Designing a nanobody against an addiction module antitoxin

Target sequence: MVEIRFTEPFRKRIKKLAKRYRSIQKDIAPIIKQLQEGILIGEQITDIKATVFKVRAKNSDIPSGKSGGYRLIYQVISPTLILLLVIYAKSDQITISSTEIKRLIQETFNQ

Starting nanobody, numbered sequentially rather than by an antibody scheme: QVQLVETGGGLVQAGGSLRLSCAASGRTISKYVIAWFRQAPGTEREFVALIFNSGLAMYADSVKGRFVISRDNDKNMAYLQMNSLKSEDTAIYYCGAGRPRGIGYRRIAKKIKYWGQGTQVTVSS

Computed backbone of the complex, before any changes:
């Protein structure tokens, strides 16, 4: 079983999203379960030296068939430890850069 | 195109060691996951180890503590150090390169784009 650790930036974002999207915990739960089982879902972001993945999650609080949902970024620290770095909703049209991801990695390292 | 060539296979007594090498050409492997798989007669190709471009390694349970995967991106090489070899390690060993995408990392073989020809490892008692 892989430990899934919620980082401070991730907790802050999910708290904010939960005020608008009441089903967010239910929508991300399948992703969390697969990660706990050691299944590294999503696509690797290869222009970052760390082992980082981006995965799409449905947002059941928006109309079906619309391009939306969430983007969840996570870092694999070891075979037994994964850090959730950030989540955002595509409906907010927030784009996250490799530079911002690198900054988040550095901030969590300094904990 | 990436070409992969494995070397270092052979006959070894149980308890012995071998080091497999995977030489890549055509393109640098610096952005690829490199993996080792093995296949014994009458079996499916089985995952052995992988190493991300970051250096993070993962192993099948059957080889943990005995095998060490490594890579040298500057030399375009990957390696599998095999220690404490057992007869059940007898197989053809394949080096593969790919970029994991999609669902289910446990299915990494489906995401390997480039394969070597394989090298035989035979462990005698």
């Amino acid at each position: 079983m892989v430990e899934i650790r919620f980082t401070e930036p991730f907790r802050k974002r999910i708290k904010k999203l939960a005020k608008r999207y009441r089903s967010i915990q239910k929508d991300i739960a399948p992703i969390i379960k697969q990660l706990q089982e050691g299944i590294l879902i999503g696509e690797q972001i290869t222009d970052i030296k760390a082992t980082v993945f981006k995965v799409r999650a449905k947002n059941s609080d928006i109309p079906s068939g619309k391009s939306g949902g969430y983007r969840l970024i996570y870092q694999v620290i070891s075979p037994t430890l994964i850090l959730l770095l950030v989540i955002y909703a595509k409906s907010d049209q927030i784009t996250i850069s490799s530079t911002e991801i690198k900054r988040l990695i550095q901030e969590t390292f300094n904990q | 195109q990436v070409q992969l060539v494995e070397t270092g296979g052979g006959l070894v007594q149980a308890g012995g060691s071998l080091r497999l090498s995977c030489a890549a050409s055509g393109r640098t492997i610096s952005k690829y996951v490199i993996a080792w798989f093995r296949q014994a007669p009458g079996t499916e190709r089985e995952f052995v180890a992988l190493i991300f471009n970051s250096g993070l390694a993962m192993y099948a349970d059957s080889v943990k503590g005995r095998f060490v995967i490594s890579r040298d991106n500057d030399k375009n090489m990957a390696y599998l150090q095999m220690n404490s070899l057992k007869s059940e390690d007898t197989a053809i060993y394949y080096c593969g390169a790919g970029r994991p995408r999609g669902i289910g990392y446990r299915r990494i073989a489906k995401k390997i784009k480039y394969w070597g020809q394989g090298t035989q490892v035979t462990v005698s008692s």

Every structure and outcome here comes from a computer prediction of the interface, and none has been measured in a laboratory.

1. What happens when the binder's CDR3 takes the mutation glycine 102 to asparagine? Predicted binding improves, and the mutant becomes the incumbent, the design on which the next trial is built. Gly102 makes a backbone-to-backbone hydrogen bond with Gly42, in a loop of the target. Asn102 keeps it and adds a hydrogen bond to the same residue's backbone. A short amide side chain suits exposed peptide groups, which probably explains the gain.

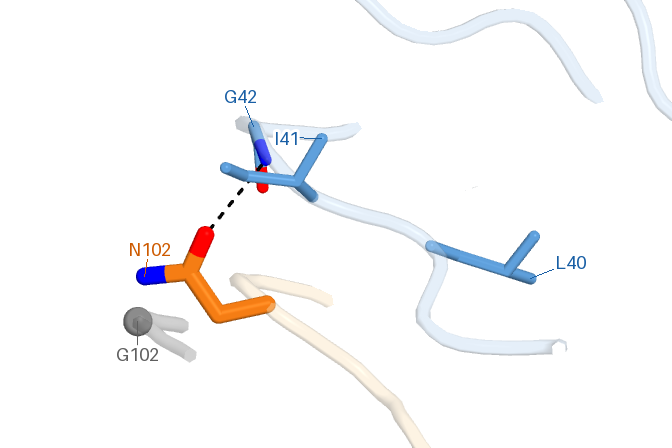
Glycine 102 to asparagine near target Leu40, Ile41 and Gly42, with the old binder laid onto the new pose, the old residue in gray, the new in orange and the target's residues in blue. Dashes in these pictures mark polar contacts in a single prediction; the text goes by what most predictions agree on, which may be fewer bonds.

2. Does it matter if we change arginine 106 to lysine, further along CDR3? Predicted binding is essentially unchanged, so the incumbent stays. Arg106 only grazes the target's helical Glu37, and Lys106 makes no lasting contact. Opposite charges lie close here, but the pairing seems to contribute little.

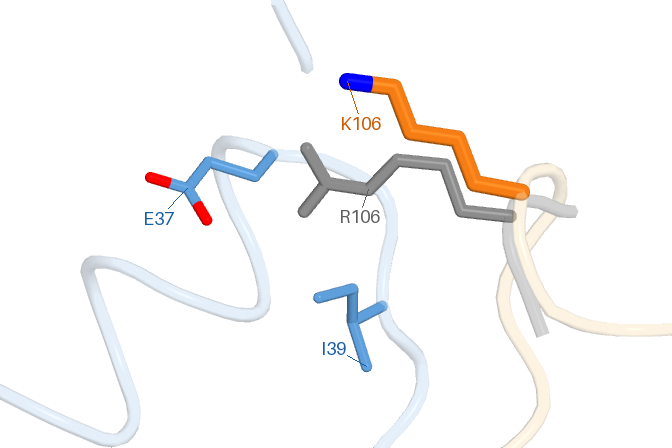
Arginine 106 to lysine, with target Glu37 and Ile39.

3. How does the binder respond to proline 100 to lysine, also in CDR3? The calculation strongly disfavors it, and proline is kept. Pro100 rests against the target's Gln44, and their backbones share a hydrogen bond. With lysine, the binder cannot be placed reliably, so there are no new contacts to inspect. Proline's ring restricts the backbone and may hold the loop in a shape that fits the target.

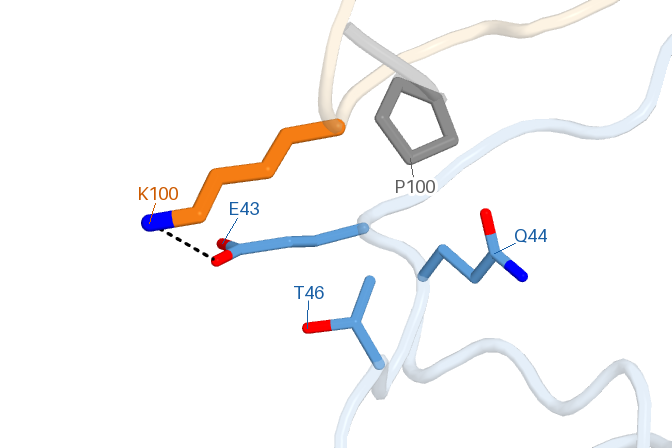
Proline 100 to lysine, with target Glu43, Gln44 and Thr46.

4. In CDR2, what comes of changing methionine 58 to phenylalanine? This mutation is favored by the calculation and joins the incumbent. Both side chains lie against Pro79 in a target loop, so the partner is the same. Aromatic rings often stack well on proline, and a flat, rigid face plausibly covers it better than a flexible methionine chain does.

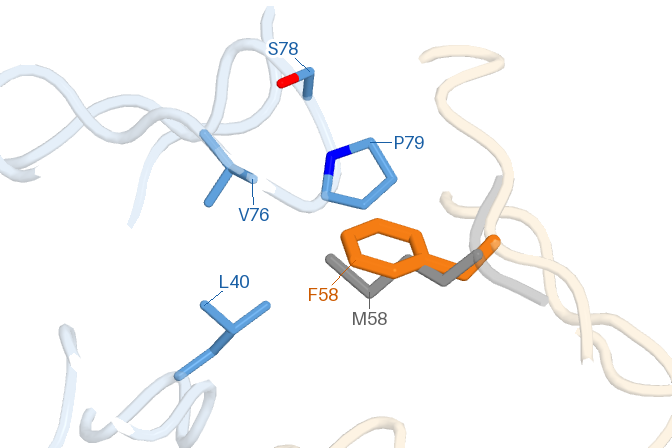
Methionine 58 to phenylalanine, with target Leu40, Val76, Ser78 and Pro79.

5. What if CDR2 carries asparagine 53 to tryptophan? Predicted binding is reduced, and the mutation is dropped. Asn53 hydrogen bonds to the target's Gln44 and the backbone of Thr46. Trp53 instead presses against target Gln44, Thr51 and Phe53 and bonds to the backbones of Ile48 and Ala50. New contacts also appear at binder Lys31, Phe58 and Asn102, but the backbone bonds from Pro100 to target Gln44 and from Asn102 to target Gly42 disappear. The bulky ring seems to win its contacts at the expense of CDR3's alignment.

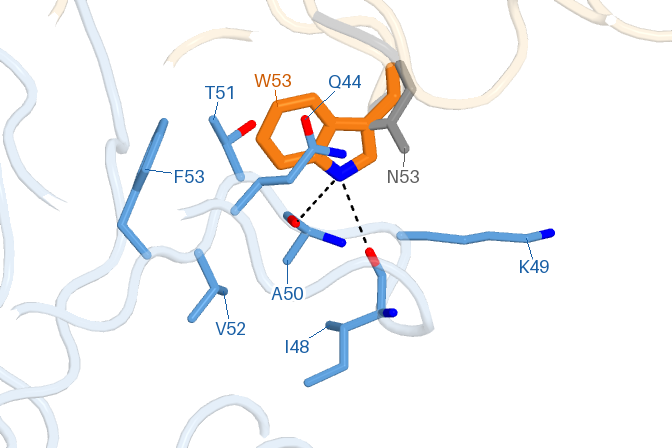
Asparagine 53 to tryptophan, with target Gln44 and the stretch from Ile48 to Phe53.

6. How does a swap between isomers, isoleucine 103 to leucine, fare in CDR3? The calculation disfavors it, so Ile103 remains. Either residue makes a main-chain hydrogen bond with the backbone of the target's Leu40, and the contacts do not explain the difference. Isoleucine branches closer to the backbone, which might help set the local conformation.

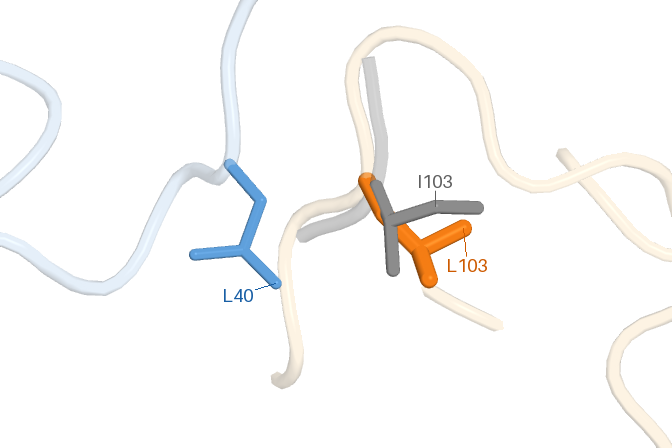
Isoleucine 103 to leucine, beside target Leu40.

7. What does asparagine 102 to tyrosine do at the neighboring position? It reduces predicted binding, and the incumbent keeps Asn102. The hydrogen bonds to target Gly42 give way to packing against Ile39, and the binder shifts. Its Pro100 leaves target Gln44 for Phe53, which its Phe52 no longer touches. Binder Arg101 gains a backbone bond with target Leu40, and Phe58 reaches target Ser78, but these apparently cannot replace what is lost. As in trial 5, a large aromatic residue disturbs CDR3's backbone pairing.

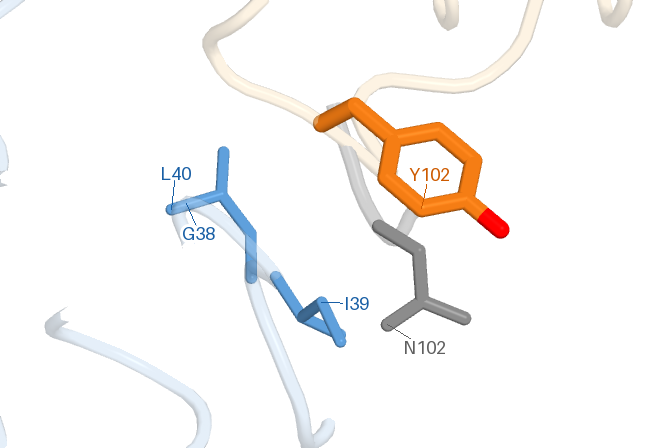
Asparagine 102 to tyrosine near target Gly38, Ile39 and Leu40, with the old binder laid onto the new pose.

8. Back in CDR2, what follows from serine 54 to tyrosine? Predicted binding is sharply reduced, and the incumbent stands. Ser54 nestles against Ala50 and Thr51 in a target loop and hydrogen bonds to Thr51. The tyrosine variant yields no trustworthy arrangement of the complex. Both residues have a hydroxyl, but tyrosine carries it beyond a large ring, probably too much bulk for so close an approach.

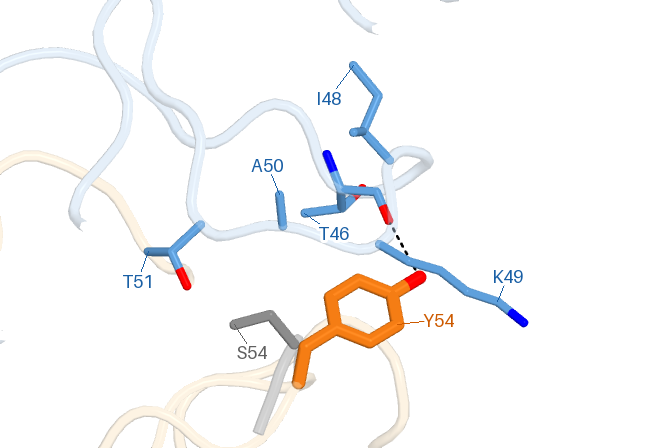
Serine 54 to tyrosine, with target Thr46, Ile48, Lys49, Ala50 and Thr51.

9. Where does phenylalanine 58 to threonine leave the design? It is disfavored by the calculation, and Phe58 stays in CDR2. The ring sits against the target's Pro79, whereas the short threonine hardly reaches it. Together with trial 4, this suggests that the position needs enough reach and a broad nonpolar face.

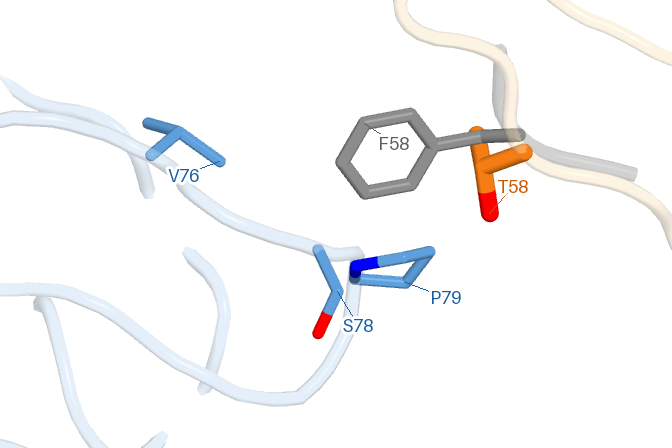
Phenylalanine 58 to threonine, with target Val76, Ser78 and Pro79.

10. What about leucine 56 to phenylalanine, in the same loop? The calculation disfavors this by a wide margin, and leucine is retained. Leu56 fits against the target's Thr51 and against Val76 on a strand, while the mutant has no dependable predicted position. Both side chains are hydrophobic, so the likely problem is shape: this space may not admit a wider, stiffer ring.

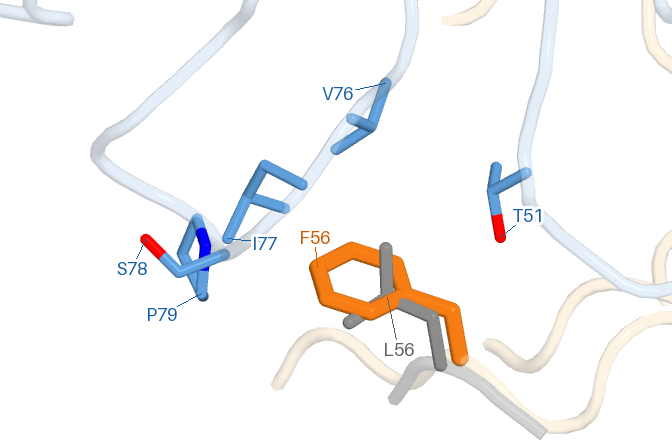
Leucine 56 to phenylalanine, with target Thr51 and the stretch from Val76 to Pro79.

11. How does CDR3 take proline 100 to asparagine? Predicted binding is reduced, so Pro100 is kept again. Asn100 preserves both the backbone bond and the packing with target Gln44, and even adds a hydrogen bond to it. The contacts alone therefore do not account for the loss. Since lysine and asparagine both fall short, proline's rigidity may be worth more than an extra polar contact.

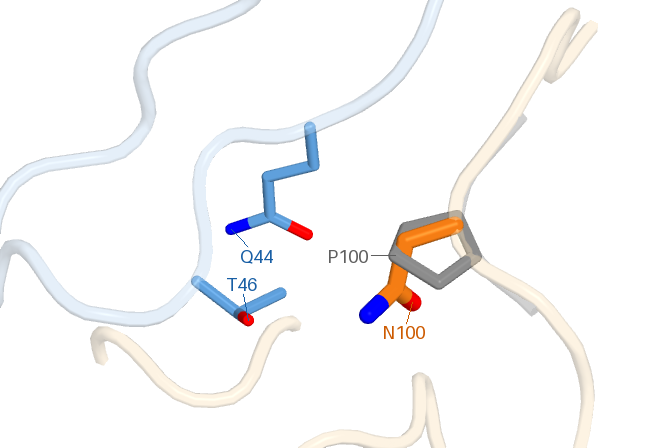
Proline 100 to asparagine, with target Gln44 and Thr46.

12. What is the effect of glycine 104 to serine in CDR3? Predicted binding is improved, and Ser104 enters the incumbent. Gly104 only brushes the target's loop residues Gly38 and Ile39, while serine settles against Ile39. The small side chain may fill a gap, and replacing glycine may also make the loop less floppy.

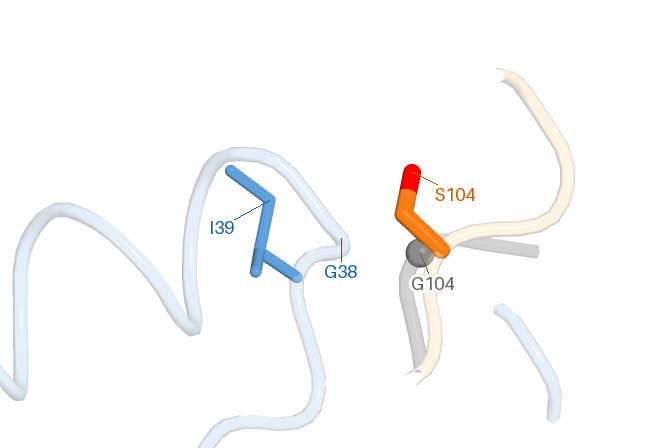
Glycine 104 to serine, with target Gly38 and Ile39.

13. How does serine 54 to threonine turn out in CDR2? The calculation favors it, and it is carried forward. Thr54 retains serine's hydrogen bond to target Thr51 and its packing against Ala50 and Thr51, and now reaches Lys49 as well. An added methyl group appears to extend the fit while leaving the hydroxyl near the backbone, which tyrosine cannot do.

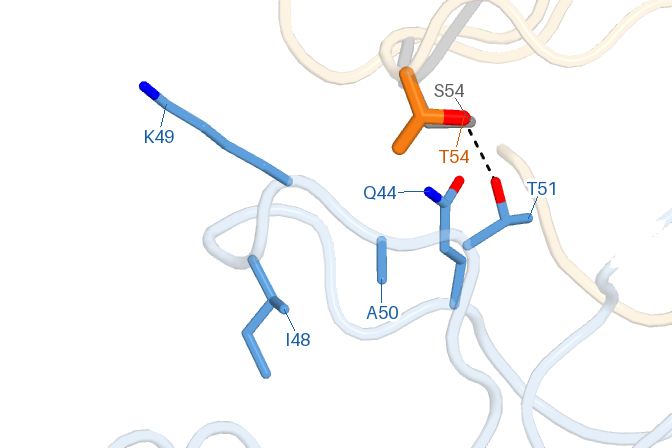
Serine 54 to threonine, with target Gln44, Ile48, Lys49, Ala50 and Thr51.

14. Turning to CDR1, what does lysine 31 to threonine bring? Predicted binding stays about level, and the incumbent keeps Lys31. Both residues lean on Thr46 in a target loop. That contact seems to require neither lysine's length nor its positive charge.

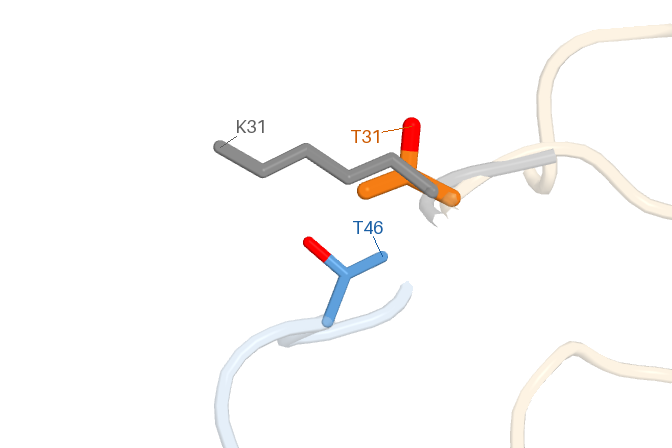
Lysine 31 to threonine, beside target Thr46.

15. What happens with alanine 57 to phenylalanine in CDR2? The mutation is disfavored by the calculation and set aside. Ala57 makes only glancing contact with target Pro79, and the much larger Phe57 does no more. Elsewhere, binder Arg101 gains a salt bridge with target Glu43, so the contacts offer no clear reason for the loss. The ring may simply be left with nothing useful to cover.

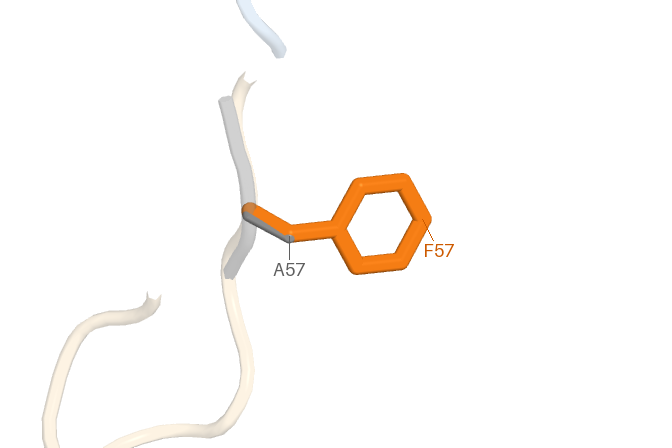
Alanine 57 to phenylalanine, with no target residue near enough to be drawn.

16. What does adding a hydroxyl do, in the CDR2 mutation phenylalanine 52 to tyrosine? Predicted binding is greatly reduced, and Phe52 stays. Both rings contact the target's Leu40, Thr51 and Phe53, and binder Leu56 gains a contact with target Ser78, none of which explains so large a drop. One possibility is that the hydroxyl enters a mostly nonpolar patch, giving up water without finding a hydrogen-bond partner.

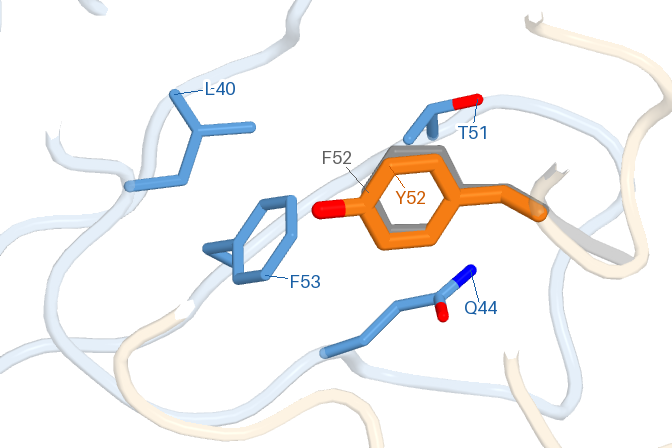
Phenylalanine 52 to tyrosine, with target Leu40, Gln44, Thr51 and Phe53.

The best design overall combines glycine 102 to asparagine, methionine 58 to phenylalanine, glycine 104 to serine and serine 54 to threonine. Its predicted binding is much improved over the starting nanobody's, and its interface is modelled with confidence.

Final sequence: QVQLVETGGGLVQAGGSLRLSCAASGRTISKYVIAWFRQAPGTEREFVALIFNTGLAFYADSVKGRFVISRDNDKNMAYLQMNSLKSEDTAIYYCGAGRPRNISYRRIAKKIKYWGQGTQVTVSS

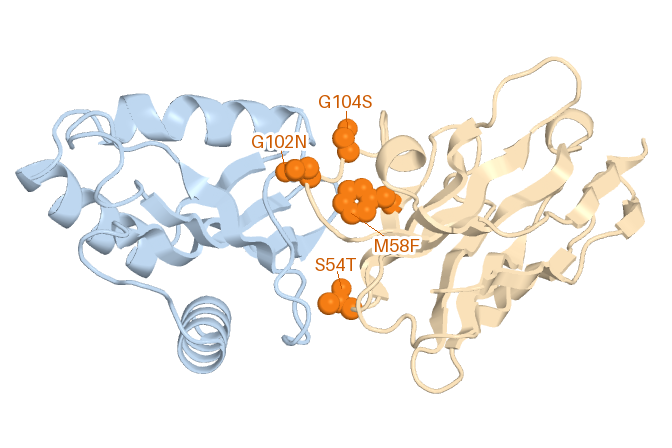
The whole final complex, with the target in pale blue, the binder in pale orange and the side chains that differ from the start as orange spheres.

Against this target, the predictions favor a binder whose CDR2 supplies closely fitted side chains. They prefer phenylalanine at 52 against target Leu40, Thr51 and Phe53, leucine at 56 against Thr51 and Val76, and an aromatic face at 58 on Pro79. Among these belong small polar residues: asparagine at 53 to bond with target Gln44 and Thr46, and threonine at 54 to bond with Thr51 while touching Lys49 and Ala50.

In CDR3, the predictions favor backbone pairing with the target's loop, joining binder Pro100 to Gln44, Asn102 to Gly42 and Ile103 to Leu40. The preferred side chains are a rigid proline at 100, a short amide at 102 and a beta-branched isoleucine at 103, with a small serine at 104 against target Ile39. Binder positions 31 and 106 are indifferent to the replacements tried.

The calculation disfavors large aromatic residues at binder positions 53, 54, 56, 57 and 102, a hydroxyl on the ring at 52, a short side chain at 58 and the loss of proline at 100. What it favors are modest changes that improve a local fit while leaving the backbone hydrogen bonds in place.